The starting design was a nanobody of 118 residues, modelled against a loop of a Rieske domain-containing protein.

Target sequence: MSKLVKVVAHTKDLTPGKATAVEVEGHRIAVFNVDGTFYAIDDTCPHAGGPLSEGQVKDCKVTCPWHEADFDLKTGDVLSPPAFEGVKSYRVVIEGNDVKVELKSE

Starting nanobody: EVQLVESGGRLVRTGGSLRLSCAASGSTISSYNVGWFRQAPGKEREVVAFILVVKDKIWHADFVKGRFTISRDNAKNTVYLQMNSLKPEDTAVYYCAAVLGSGRHAYWGQGTQVTVSS

Predicted complex (target, then binder):
Amino acid sequence: MSKLVKVVAHTKDLTPGKATAVEVEGHRIAVFNVDGTFYAIDDTCPHAGGPLSEGQVKDCKVTCPWHEADFDLKTGDVLSPPAFEGVKSYRVVIEGNDVKVELKSE
Amino acid sequence: EVQLVESGGRLVRTGGSLRLSCAASGSTISSYNVGWFRQAPGKEREVVAFILVVKDKIWHADFVKGRFTISRDNAKNTVYLQMNSLKPEDTAVYYCAAVLGSGRHAYWGQGTQVTVSS
């Protein structure tokens, strides 16, 4: 099994400007719709565990709602304190109304 | 894969100054988010200062702002912490840490003891 691809949202429900968190195959993943482009990263902020899916999104960055660390939605990289490390990002595949993520990639 | 060795920790008097060094080997430190943490006996490890790869953004914790300055010398593959106006509450083991971008585990040095006497 070289890849594991799972549906995490539907485009009719996850409209532009919206985000959601989903548990899939032991991963808690935040999925964001940014102007029609979908991004997926780990939902748990590495600083203190805040839910990134509930953060504010601007310029393809999400701000953790607890202590305001910023992360790049494209890469998962940390962009500002107080976080020192980033989060895992997931490749997103859109098929019809299905928003899918690849879970085996690093 | 990066290895970190701290040095420069010692006993200093209140109000004194001290410079810590963190020599990196095995990888180029400029590719890592790098920082200083400290842990006093019986307390949780806390972040002191760090430099992010992104635009070399520097951050200092409020409890050291104006007193401590993190810096990096890429040619020497070394990170520094300049500590001024030292107080007894700065007494701790100071650790250097490095982490690559998203999702990676931090690499830690062994630590260097700083003791600030009254």

Every structure and outcome described here was predicted by computer, and none was tested in the laboratory. Residues are numbered sequentially along each chain, so the binder's numbers follow no antibody scheme.

Much of the interface gathered around the target's F84, which lay against the binder's N33 in CDR1, F37 in the framework, F50 in CDR2, and A97 and V99 in CDR3. N33 also formed a hydrogen bond to the backbone of F84.

CDR2 covered the preceding stretch of the target loop. The binder's F50 rested on target P81 and P82, its L52 on V78, S80 and P81, its V54 on L79, and its W59 on P81, while its K57 hydrogen-bonded to the L79 backbone. In CDR3, V99 reached target E85, and S102 made a backbone hydrogen bond with target D77. Each step below was made on the best design so far, called the template, and compared with it.

The first mutation, A106P in CDR3, made the modelled interaction stronger. Alanine had made no lasting contact with the target, whereas proline lay against target F84. A proline ring offers a compact nonpolar surface to an aromatic neighbor and also restricts the backbone, and either property may have helped in this version of the loop. The design with P106 became the template.

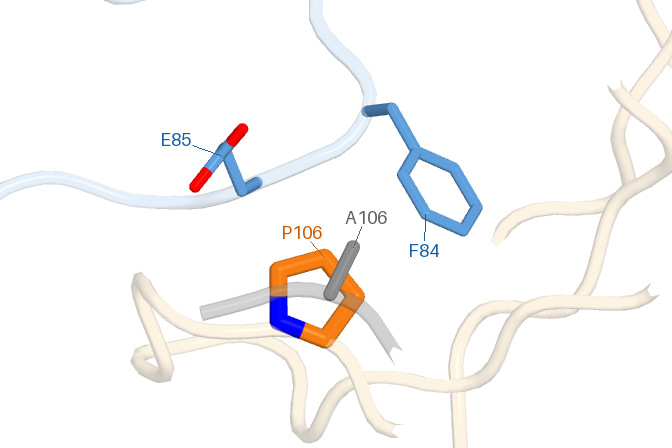
A106P is shown near target F84 and E85, with the old side chain in gray, the new one in orange and the target's residues in blue. Each close-up shows one of several predicted models, with close polar atoms joined by dashes; the description keeps to bonds found in a majority of the models.

With R104N, also in CDR3, the predicted interaction stayed about the same. Arginine had stretched along target V87 and K88, while the shorter asparagine only grazed E85. The binder's G103 lost its backbone hydrogen bond with target G86, and P106 shifted from target F84 to E85. The arginine's contacts were apparently dispensable, or were offset by the rearrangement. The template kept R104.

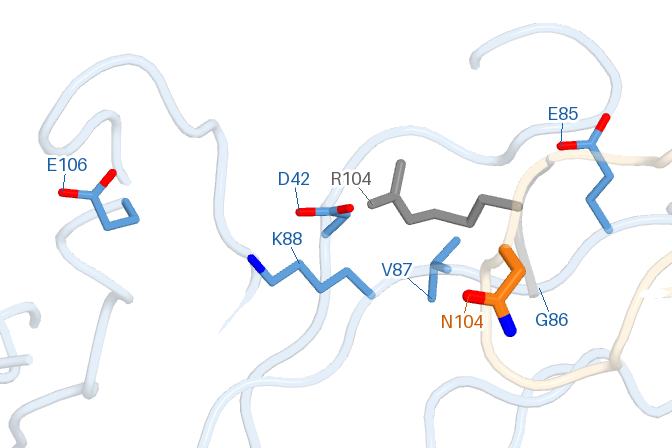
R104N is shown with target D42, E85, G86, V87 and K88.

The next step paired A97F with R104E in CDR3, and the modelled interaction weakened. Phenylalanine still touched target F84, as alanine had, but glutamate gave up the arginine's contacts with target V87 and K88 and found no steady replacement. Packing was also lost between binder N33 and target F84, binder L52 and target V78, and binder S102 and target D77. A large ring may have crowded F84, or a negative charge may have suited the acidic surroundings poorly. This step could not separate the two, and neither mutation was kept.

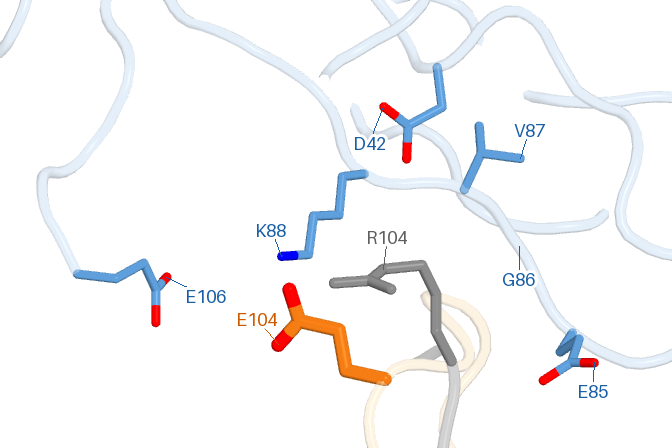
R104E is shown with target D42, E85, G86, V87 and K88.

L52Y in CDR2 left the predicted interaction much weaker. Leucine had fitted against target V78, S80 and P81. With tyrosine, the nanobody could not be placed reliably on the target, so there were no new contacts to interpret. One plausible reading is that a space suited to a branched aliphatic side chain could not accept a longer, rigid ring with a polar tip. L52 stayed.

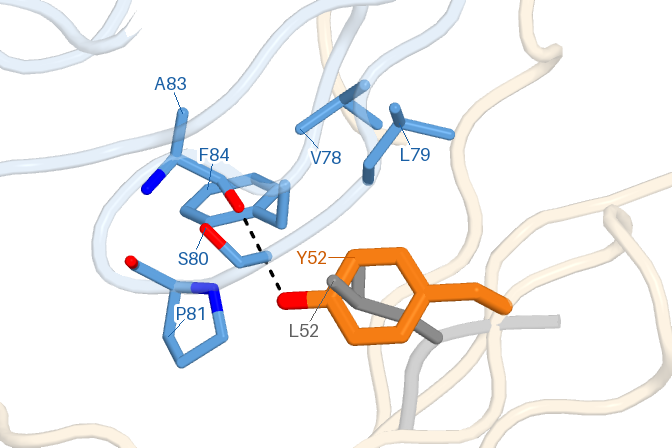
L52Y is shown beside target V78, L79, S80, P81, A83 and F84.

G35M in CDR1 also weakened the modelled interaction greatly. Glycine had made only marginal contact with target F84, and the methionine variant gave no trustworthy arrangement of the complex. A residue with little contact can still matter for the room it leaves, and methionine may have filled space that the F84 ring needed. The template retained glycine.

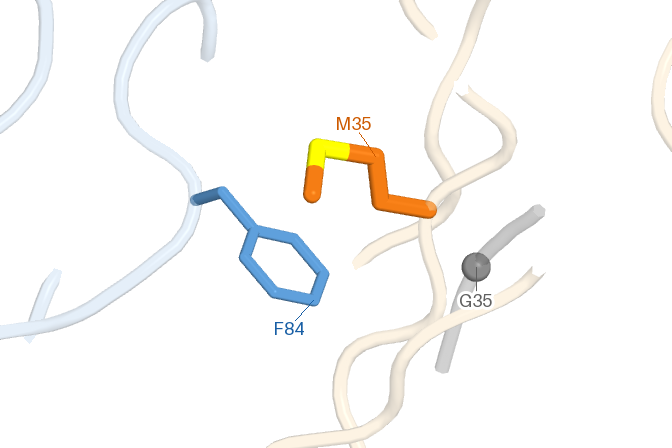
G35M is shown next to target F84.

Adding a hydroxyl group in CDR2, through F50Y, made the predicted interaction weaker. Tyrosine preserved the phenylalanine's packing on target P81, P82, A83 and F84 and added hydrogen bonds to the backbone of P82 and A83. The binder's P106 also gained contact with target E85. These contacts did not explain the decline. Burying a hydroxyl means stripping water from it, and the new bonds may not have repaid that cost. F50 was kept.

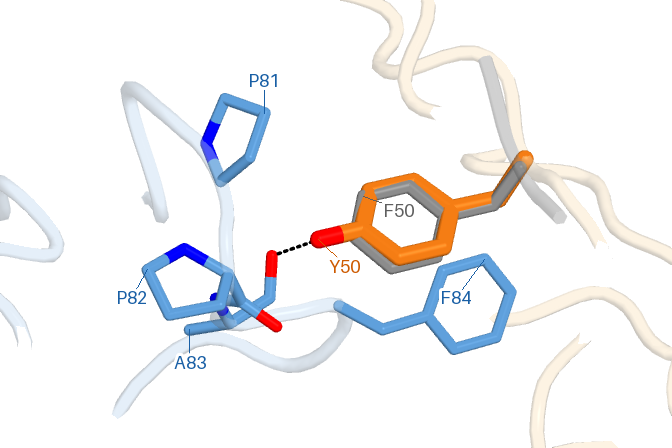
F50Y is shown against target P81, P82, A83 and F84.

After N33S in CDR1, the modelled interaction was far weaker. Asparagine had both packed against target F84 and hydrogen-bonded to its backbone, while the serine variant had no dependable position on the target. Serine can form hydrogen bonds too, but it is shorter, and it probably could not span the same gap. The template kept N33.

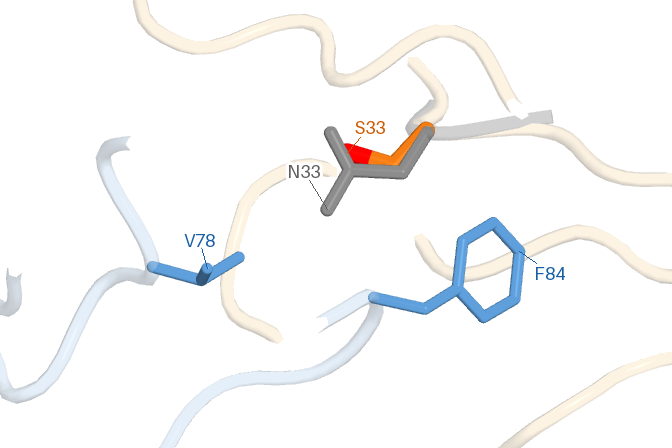
N33S is shown near target V78 and F84, with the variant laid onto the earlier design's pose.

G101P in CDR3 strengthened the predicted interaction. Glycine had made a backbone-to-backbone hydrogen bond with target V78. Proline kept that bond, added another with target G86 and rested against target D77. Nearby, the binder's R104 left target K88, came against P46 and E85, and formed a salt bridge with E85. Exchanging the most flexible residue for the most constrained may have held CDR3 in a shape that matched the target's backbone. P101 joined P106 in the template.

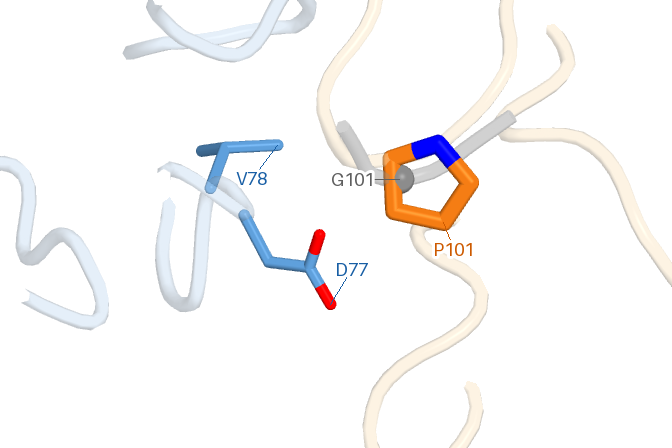
G101P is shown beside target D77 and V78.

H105N, further along CDR3, made no appreciable difference to the modelled interaction. Histidine and asparagine each made a backbone hydrogen bond with target E85, which suggested that this contact did not require the histidine ring. The mutation was not carried forward.

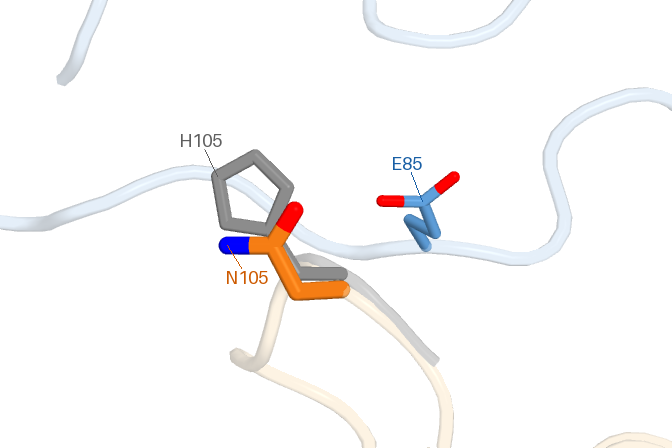
H105N is shown with target E85.

The predicted interaction was likewise about level after V34S in CDR1. Valine and serine both just brushed target F84. Although position 34 lay between the sensitive N33 and G35, neighboring side chains in an extended chain often face opposite ways, and this one may have pointed away from the interface. The template was unchanged.

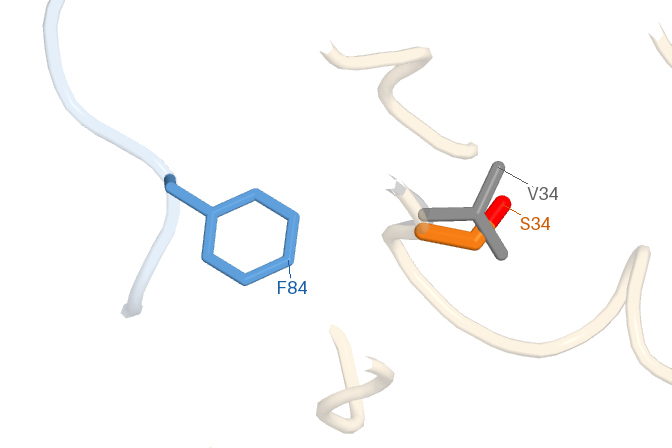
V34S is shown near target F84.

Combining F50S in CDR2 with P101K in CDR3 made the modelled interaction much weaker. Where phenylalanine had covered target P81 through F84, serine scarcely reached F84. Lysine made only glancing contact with target D77, V78 and G86, without the proline's backbone hydrogen bonds. The binder's S102 lost its bond and packing with target D77, and R104 moved from target P46 toward V87 and K88. Both CDRs had lost contacts, so the damage could not be assigned to either mutation alone. Both were discarded.

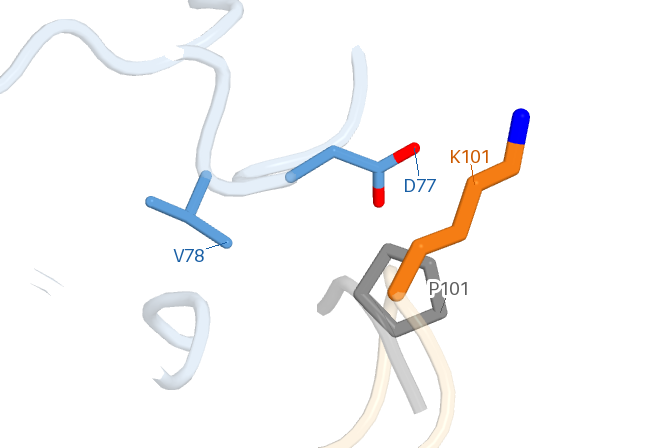
P101K is shown beside target D77 and V78.

Combining V34Y in CDR1 with K57Q in CDR2 made the modelled interaction stronger. Tyrosine, like valine, hardly touched target F84. Glutamine did what lysine had done, hydrogen-bonding to the backbone of target L79 and lying against P81, and the binder's H105 lost its backbone hydrogen bond with target E85. The contacts therefore offered no clear reason for the gain. Tyrosine might have supported the nanobody's own fold, or a neutral amide might have been easier to bury than a charged amine, but neither mutation was tried alone. Both entered the template.

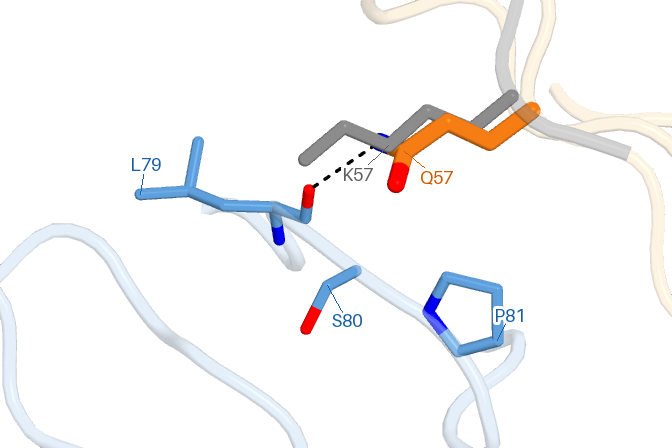
K57Q is shown with target L79, S80 and P81.

A97I in CDR3 weakened the predicted interaction. Isoleucine touched target F84 just as alanine had, yet the binder's N33, L52 and S102 lost their packing on target F84, V78 and D77, respectively. The same losses had appeared when A97F was paired with R104E. Seeing them with a single mutation supported the inference that extra bulk at position 97 nudged the target loop away from its other partners. A97 remained.

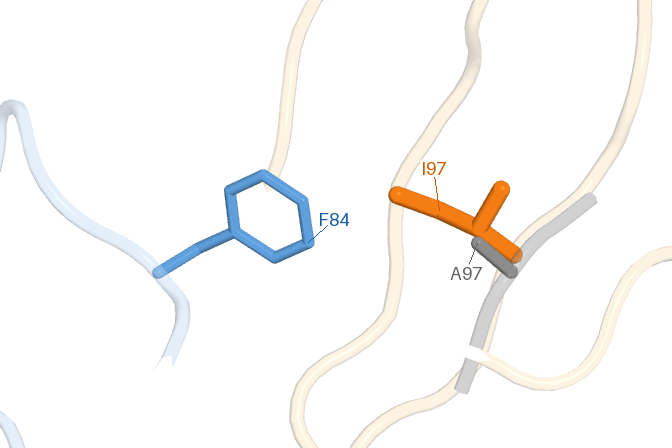
A97I is shown against target F84.

With G35D in CDR1, the modelled interaction became far weaker. Glycine had again been at the edge of contact with target F84, and the aspartate variant could not be positioned with any certainty. A charge beside a buried aromatic ring would be costly, but uncharged methionine had also fared very poorly. The simplest explanation for both was a lack of room for these side chains, and glycine was retained.

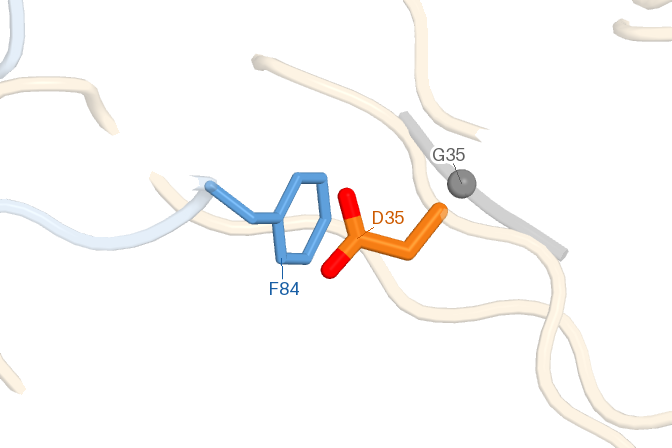
G35D is shown near target F84, with the variant laid onto the earlier design's pose.

S102F in CDR3 left the predicted interaction essentially unchanged. Serine and phenylalanine both lay against target D77, and the larger ring gained no new partner. The position seemed to have space to spare, although an aspartate offers little nonpolar surface to reward an aromatic group. The template kept S102.

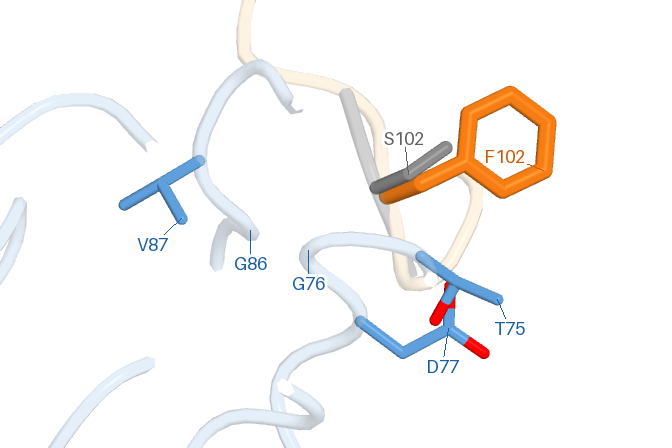
S102F is shown among target T75, G76, D77, G86 and V87.

The modelled interaction also held roughly steady with P106S in CDR3. Proline had rested on target F84 and E85, whereas serine made no persistent contact. The binder's A97 and S102 lost their packing on target F84 and D77, and its G103 lost the backbone hydrogen bond with target G86. These losses did not account for a level outcome. Proline had improved on alanine earlier, but it was evidently not essential here, perhaps because the mutations adopted since then supported the interface. P106 stayed in the template.

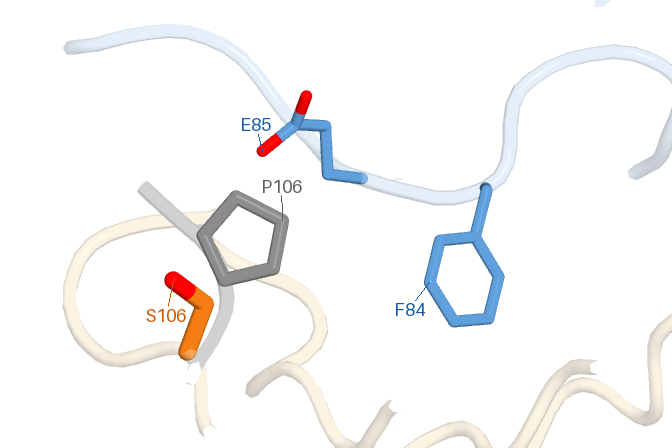
P106S is shown near target F84 and E85.

Y34V in CDR1 together with F50L in CDR2 gave a weaker predicted interaction. Position 34 remained only faintly in touch with target F84. Leucine kept the phenylalanine's contacts with target P81, P82 and F84 but missed A83. In CDR3, P101 lost its packing on target D77 and its backbone bonds with V78 and G86, while R104 settled on target G86 and V87, close to the like charge of K88. A smaller side chain at position 50 may have changed how the loop was seated, although removing Y34 could also have contributed. Neither mutation was adopted.

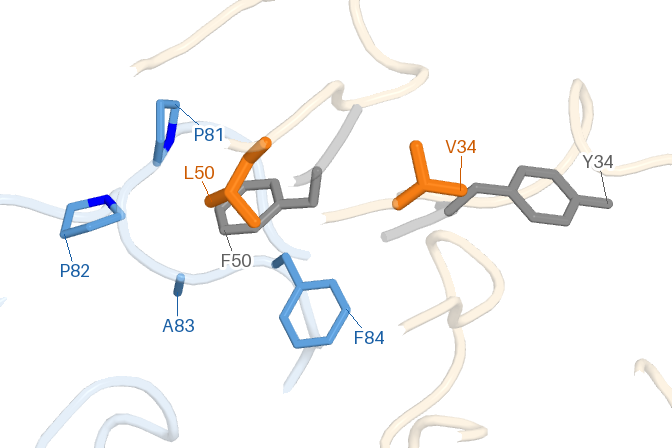
F50L and Y34V are shown with target P81, P82, A83 and F84.

R104S in CDR3 had little effect on the modelled interaction. In this template, arginine only skimmed target D42, E85, G86 and V87, and serine made similarly faint contact with E85 and G86. Together with R104N, this suggested a peripheral position whose shifting contacts contributed little. The template was left as it was.

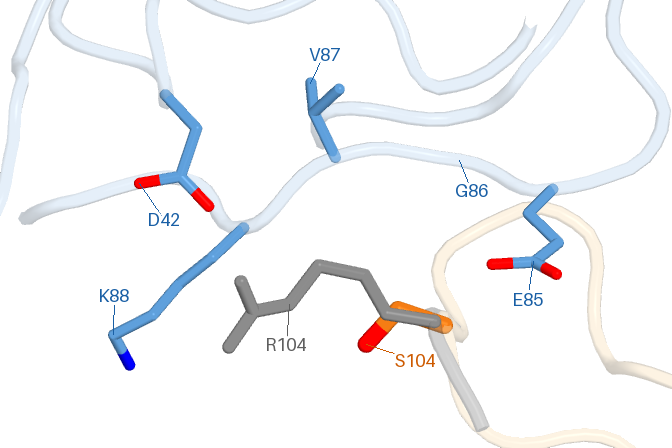
R104S is shown with target D42, E85, G86, V87 and K88.

The best design of the series carried V34Y, K57Q, G101P and A106P. Its modelled interaction was much stronger than that of the starting design, and its interface was predicted with confidence.

Final nanobody: EVQLVESGGRLVRTGGSLRLSCAASGSTISSYNYGWFRQAPGKEREVVAFILVVKDQIWHADFVKGRFTISRDNAKNTVYLQMNSLKPEDTAVYYCAAVLPSGRHPYWGQGTQVTVSS

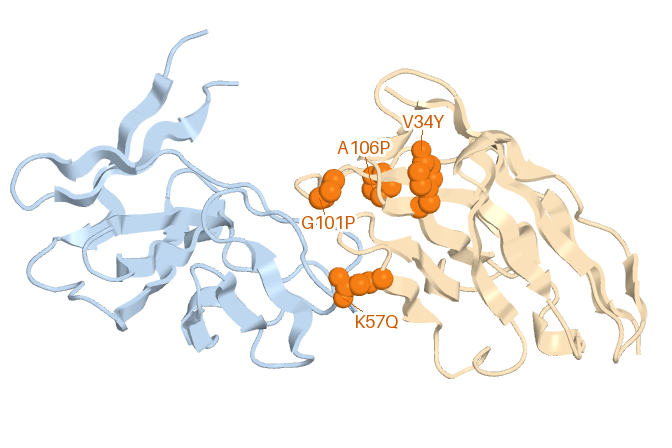
The whole final complex is shown with the target in pale blue, the binder in pale orange and the side chains that differ from the start as orange spheres.

Above all, the predictions favored a binder that enclosed target F84 without crowding it. On the nanobody, this meant aromatic walls at F37 and F50, nonpolar contact from V99, small residues at G35 and A97, and an asparagine at position 33 to reach the target's backbone. Along target V78 to P82, the favored surface combined the binder's L52, V54 and W59 with a hydrogen bond donor at position 57, where glutamine was preferred as part of a pair with Y34. In CDR3, the predictions favored proline at 101, with backbone bonds to target V78 and G86. Proline at 106 was helpful but replaceable by serine, and positions 102, 104 and 105 tolerated the single mutations tried.

The changes to avoid, by these predictions, were added bulk at binder positions 35 and 97, shortening N33 to serine, and tyrosine at 50 or 52. Smaller residues at 50 also fared poorly, though they were tried only alongside other mutations. A close fit around the target's F84 and the adjoining backbone appeared to matter more than larger side chains or extra polar groups.